Reading the interface of a minibinder for a putative restriction endonuclease

The target is a putative restriction endonuclease domain-containing protein from Bacillota: MSHPEKKLDRKFTYIDYLTWPEDEHWELINGIPYNMTPAPSTLHQKIVTTLIALFYNALKDSPCQVFGAPFDVRLPEKEKNSNEDIFSVVQPDLAIICDRNKLDSRGCLGGPDLIVEITSPSTLRKDIKEKFHL

The starting design is a 63-residue minibinder: MKKKIFEFEFYPFKKGGGERIVTIYFFPNSPFSEIAISLIKSDLKRFVKLFKKDRRDDEPEIK

In silico complex, binder last:
């Protein structure tokens, strides 16, 4: 079992991501690992629970499905889907996927139709994702 | 290209800044993306209403 805690100059991939401890919350953004340790406050959980209930009922007769974290979304570069060519893996707080072909046993391969992010004000995670247009 | 379609900031205390920001991003990946937005739109309005009632005025000061 490997950890991304070592500060290395190299670019990490989804293959590397799979070696990291599953009880830790890591994201990979353009090859750079970020420890995304959510603080599961009562408010956070209340928001997630409410949105899942509302969205599940709204979508249950449609091709769209809602998923809550932990849930991996792999974002391959154009035309490159192999695990060694995936440099971004994000874990949105909620994701809505309407294309079942993107879903497999490990989550979503490709972009969801919607995501929900629950952040603290001025969070680095939000700024990074907006900067990289993930 | 993702697109922000909703942002709601929670202020659990009158004197403090927001505790959590809920942001929803849309990705126009298929024609079903627009259908998903239309299906959840009224539920987003209901969500806002529910959490405005949950605001607290008497939370102790954070140390």

The binder's second strand pairs with the target's strand from I115 to T119. Its first helix lies across a largely hydrophobic target surface including I47, L51, L54, F55 and L59, and the loop between strand and helix reaches target P63, C98 and D113. All structures and changes in binding here come from computation, with nothing measured. Mutations are always in the binder, and each variant is compared with the baseline, the best design so far.

Q: What does M1E+L39K+F47H+D54L do?

A: It gives a predicted loss. Binder F47 lay against target I47 and L51, whereas the more polar histidine meets only T50. K39 gives up target L59, L54 cannot keep the aspartate's salt bridge to target K46, and the binder shifts. Any of these could contribute. Position 1 has no lasting contact either way.

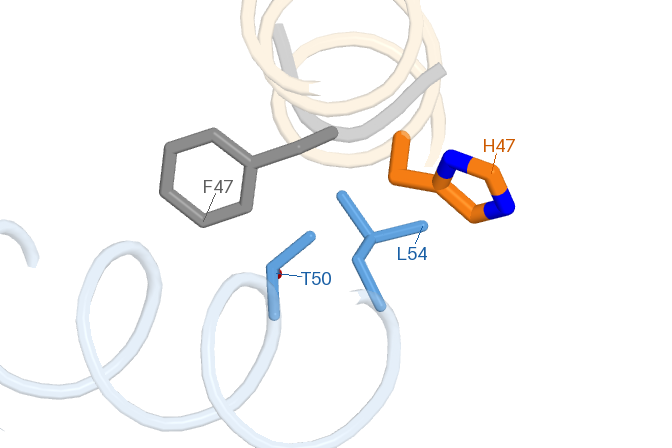
F47H near target T50 and L54, with the old binder overlaid on the new pose, the old side chain gray, the new orange and target residues blue. Dashes in these pictures mark polar contacts in a single prediction; the text goes by what most predictions agree on, which may be fewer bonds.

Q: How does P31L fare?

A: It is a better predicted binder and becomes the baseline. Neither residue holds a steady contact here, although binder P12 and E19 newly reach target L43 and P121. Removing proline may let the loop settle differently, but the contacts offer no direct explanation.

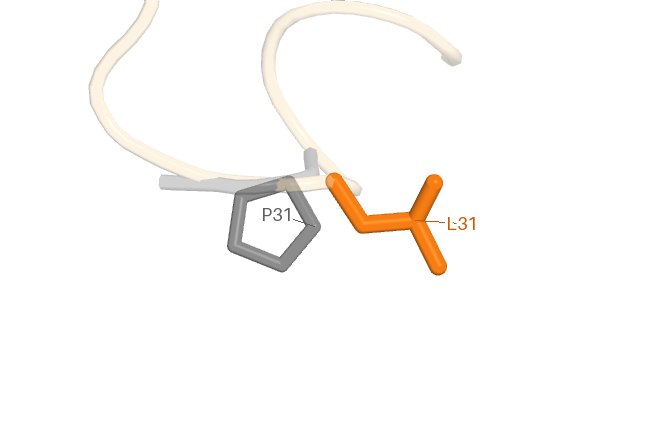
P31L, with no target residue close enough to draw.

Q: What happens with F32N?

A: Predicted binding is reduced. The phenylalanine rested on target P63 and C98, and asparagine keeps only C98. Nearby, binder N29 loses its hydrogen bonds to the target backbone. A small polar amide probably suits this nonpolar patch less well.

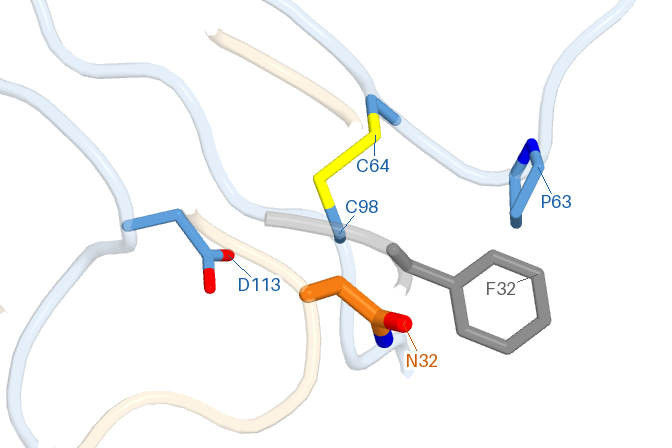
F32N beside target P63, C64, C98 and D113.

Q: And I40L?

A: This variant comes out behind in the prediction. Both isomers touch target F55 and L59, while contacts elsewhere are both gained and lost. Side-chain shape may matter, though the cause is unclear.

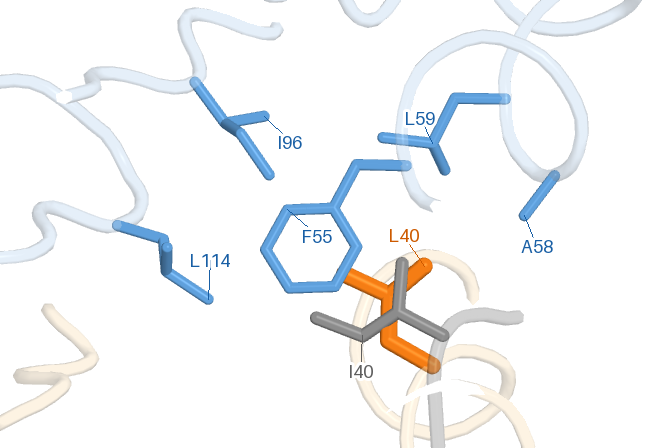
I40L among target F55, A58, L59, I96 and L114.

Q: What comes of I5N+E19P+I37A+F47L?

A: A large predicted loss follows, and the binder cannot be placed reliably. Binder I5 and I37 only grazed target L114, E19 met P121, and F47 covered I47 and L51. Trimming hydrophobic side chains could weaken the fold as well as the interface, but the mutations cannot be judged separately.

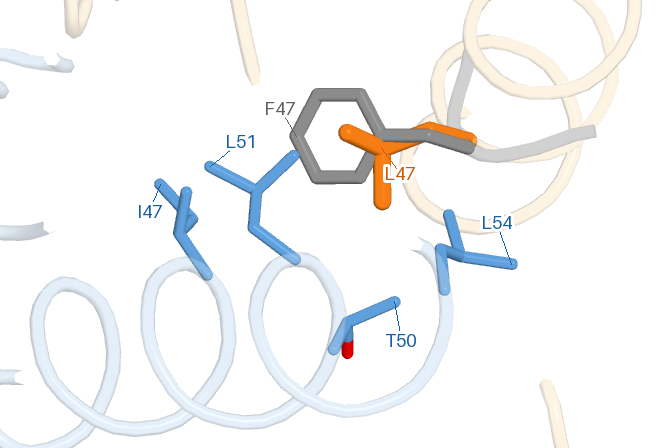
F47L with target I47, T50, L51 and L54.

Q: How does K4N+E7Y+F32M+F47E compare?

A: It is a much poorer predicted binder. N4 removes a positive charge near target K126, but Y7 forfeits the salt bridge to that lysine. As the binder shifts, M32 moves from target P63 and C98 to F55, I96, D113 and L114. Binder E47 meets T50 instead of I47 and L51, plausibly because a carboxylate is costly to bury.

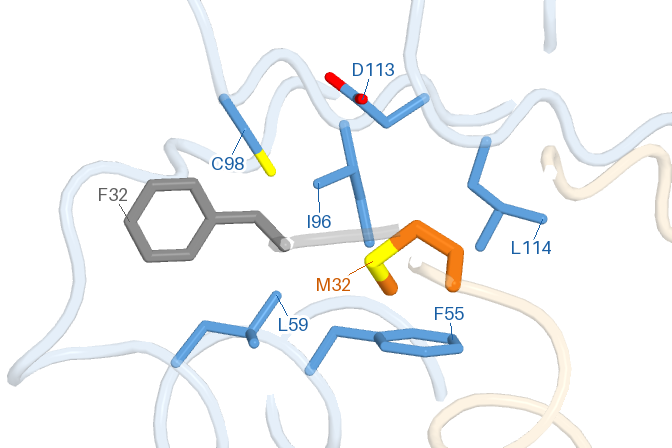
F32M near target F55, L59, I96, C98, D113 and L114, with the old binder overlaid on the new pose.

Q: What is the effect of Y25R+N29P+S33A+I40K?

A: It is predicted to diminish binding sharply, and the binder docks differently. Position 25 loses its backbone pairing with target I115 and its side-chain contacts. P29 and A33 lack the groups that hydrogen-bonded to target G111, P112 and D113, while charged K40 leaves hydrophobic F55 and L59. Several anchors disappear together, which probably explains the move.

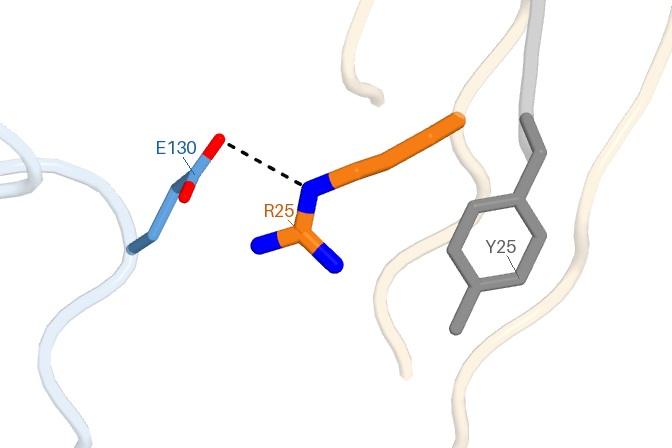
Y25R and target E130, with the old binder overlaid on the new pose.

Q: What about T23G+F32W+D43M?

A: It falls far behind in the prediction, with no dependable binding arrangement. Binder T23 paired with the backbone of target E117, F32 met P63 and C98, and D43 touched L54. Flexible glycine may loosen the strand, or tryptophan may crowd the loop, but neither is tested alone.

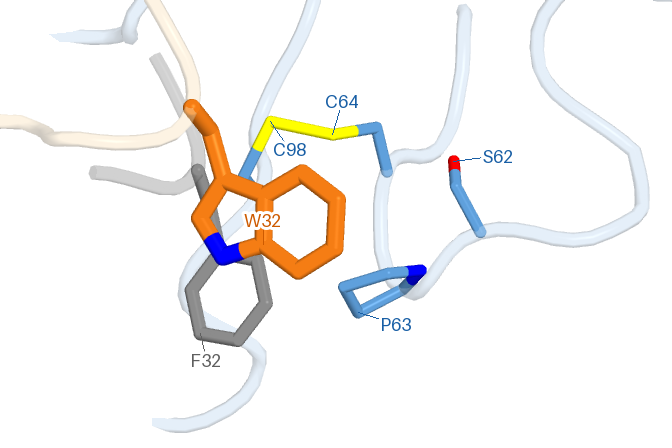
F32W beside target S62, P63, C64 and C98.

Q: Where does F13K+F26V+F32L+D43K land?

A: Predicted binding is improved, and the baseline takes on all four mutations. V26 meets target L114, where phenylalanine only brushed D113. L32 gives up target P63, keeps C98 and adds D113 and L114. The longer chain of binder K43 spans target L54 and A58, while position 13 stays off the interface. A closer fit around L114 may help, though the credit belongs to the set.

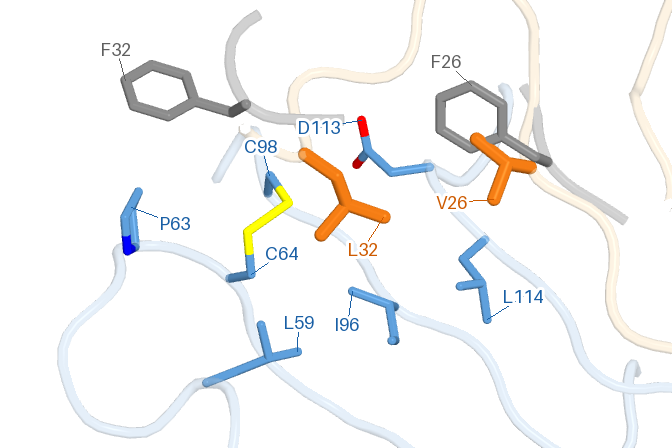
F32L and F26V with target L59, P63, C64, I96, C98, D113 and L114.

Q: What does F10M+F27Y+D54E bring?

A: The result is a large predicted loss. Binder M10 keeps target L43 but loses I47, and E54 forms a salt bridge with target K46. The strand pairing slips by two residues, so Y27 bonds to the backbone of target I115 instead of D113. The new salt bridge apparently cannot offset the other changes.

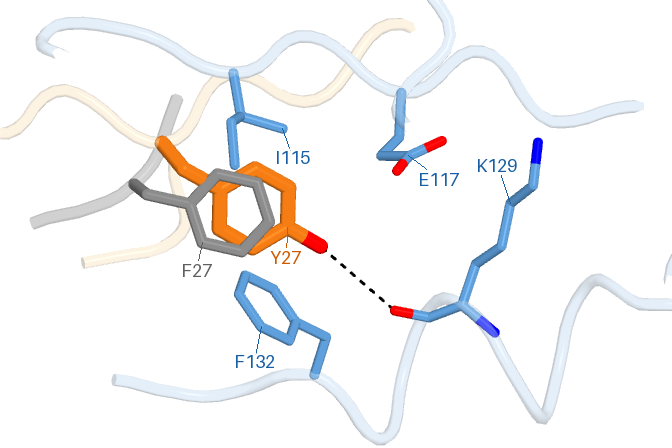
F27Y near target I115, E117, K129 and F132, with the old binder overlaid on the new pose.

Q: How does F10Y+V22I+N29F+L44F turn out?

A: Predicted binding drops steeply. Binder Y10 loses the phenylalanine's hold on target L43 and I47, I22 keeps I47 but loses I118, and F44 trades F55 for L51. Position 29 has no stable contact before or after. Every replacement is larger, so their combined bulk may disturb the fit.

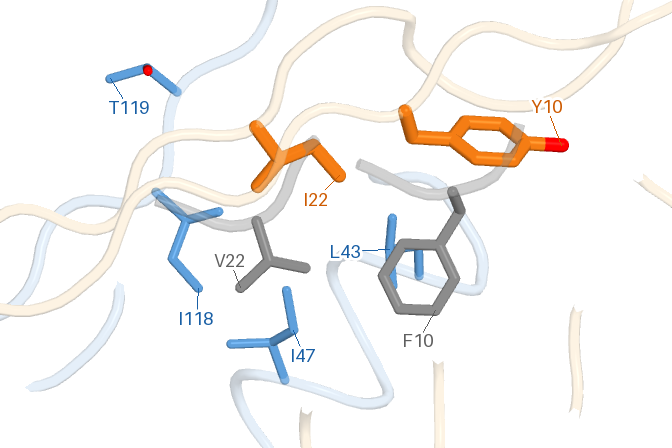
V22I and F10Y near target L43, I47, I118 and T119, with the old binder overlaid on the new pose.

Q: What does E19M do?

A: Predicted binding is essentially unchanged, so the baseline stays. Glutamate and methionine both just skim target T119, S120 and P121, suggesting that this position at the rim has little need for its charge.

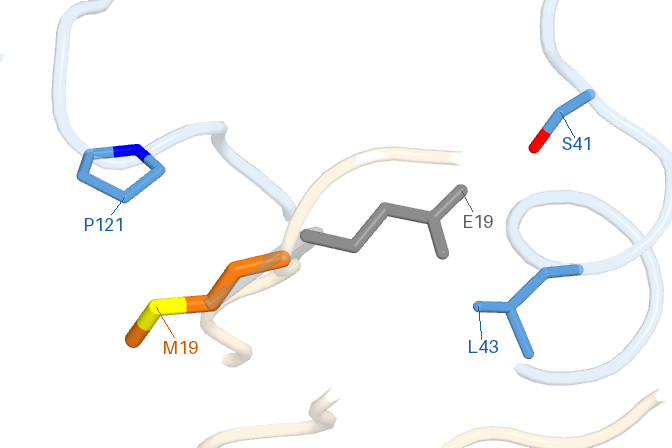
E19M with target S41, L43 and P121.

Q: And E19R+R20L+L44M?

A: It comes out about level in the prediction and is not kept. R19 settles against target P121. L20 loses the arginine's hydrogen bond to target S41 but retains L43 and I118, and M44 adds L51 to its contact with F55. The hydrogen bond may be dispensable, or the new contacts may compensate.

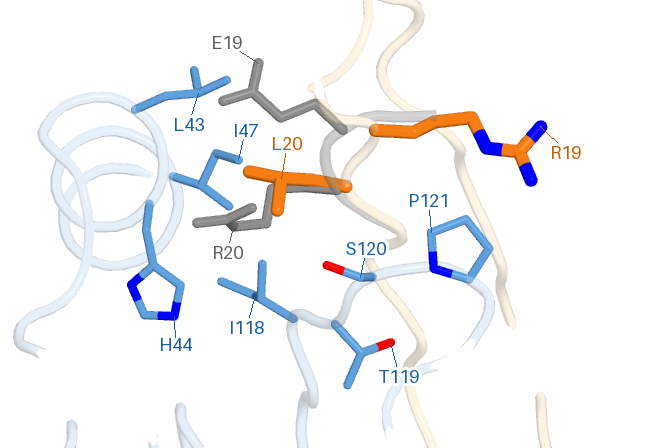
R20L and E19R with target L43, H44, I47, I118, T119, S120 and P121.

Q: What follows from F10Y+I24K+Y25I?

A: This is a far poorer predicted binder, with no trustworthy placement. Binder F10 covered target L43 and I47, I24 nestled against F55, L114 and V116, and Y25 paired with I115. Putting a charged lysine into the hydrophobic site at position 24 is a plausible cause, though it is not isolated.

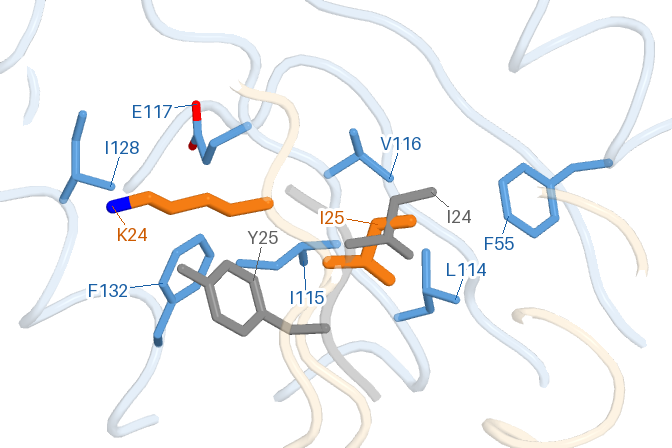
I24K and Y25I with target F55, L114, I115, V116, E117, I128 and F132.

Q: How does F27M+A36E+P60R perform?

A: It is predicted to boost binding and becomes the baseline. Flexible M27 keeps the backbone pairing with target D113 and extends its packing from I115 alone to P112 through I115. E36 lies along target L59, which alanine hardly reached, and hydrogen-bonds to S62. Both may help, even though binder V26 loses target L114. Position 60 has no steady contact either way.

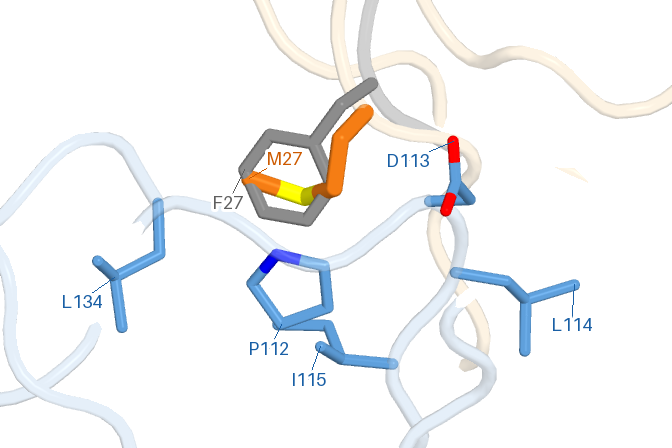
F27M beside target P112, D113, L114, I115 and L134.

Q: What happens with R20N+I24Y+L31I+F51Y?

A: Predicted binding is greatly reduced, and the binder's position becomes uncertain. Binder R20 touched target L43, I24 met F55, L114 and V116, L31 by now reached C98 and D113, and F51 lay on K46, I47 and T50. Tyrosine may be too bulky at position 24, but the other mutations could share the cost.

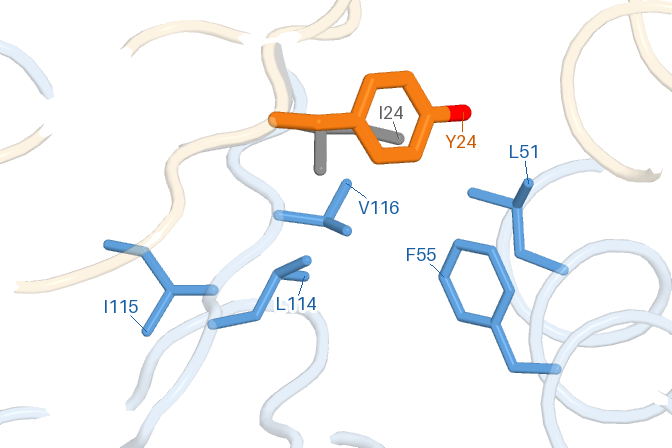
I24Y among target L51, F55, L114, I115 and V116.

Q: What is the result of M1F+F10Y+R20Q?

A: Predicted binding holds about steady, and the baseline is retained. F1 loses a glancing contact with target H133. Y10 keeps target L43 but loses I47, while Q20 adds I47 and I118 to L43, perhaps compensating. Tyrosine at position 10 is therefore tolerable in at least this setting.

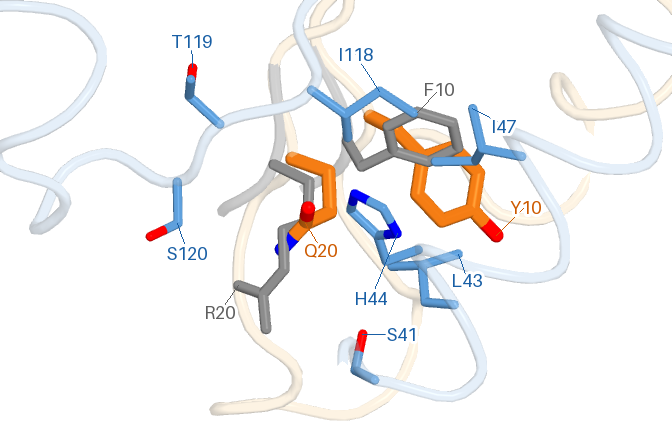
R20Q and F10Y with target S41, L43, H44, I47, I118, T119 and S120.

The best design overall carries F13K+F26V+F27M+P31L+F32L+A36E+D43K+P60R and comes out far ahead of the start in the prediction, with a confidently modelled interface: MKKKIFEFEFYPKKKGGGERIVTIYVMPNSLLSEIEISLIKSKLKRFVKLFKKDRRDDEREIK

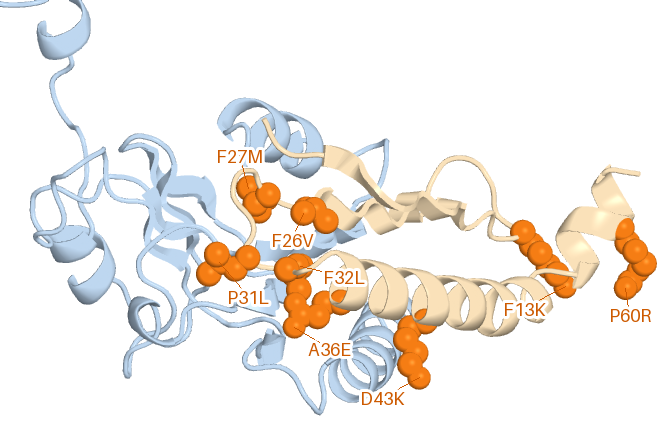
The final complex, with the target pale blue, the binder pale orange and side chains that differ from the start as orange spheres.

The predictions favor a binder whose residues 21, 23, 25 and 27 pair through their backbones with target T119, E117, I115 and D113. Hydrophobic side chains cover the neighboring surface: binder F10 and V22 on target I47, I24 on F55, L114 and V116, I40 and L44 on F55, F47 on I47 and L51, and F51 on K46, I47 and T50.

In the loop, they favor leucine over proline at binder position 31. Methionine at 27 and leucine at 32 also look suitable, as do long charged side chains at 36 and 43 that lie along target L59 and L54, although these all arrive in combinations. Positions 19 and 20 tolerate some variety.

The predictions argue against asparagine at 32 and leucine at 40, each tested alone. Less certainly, they discourage charge at 24, 40 or 47, extra bulk at 24, and changes that loosen or shift the paired strand.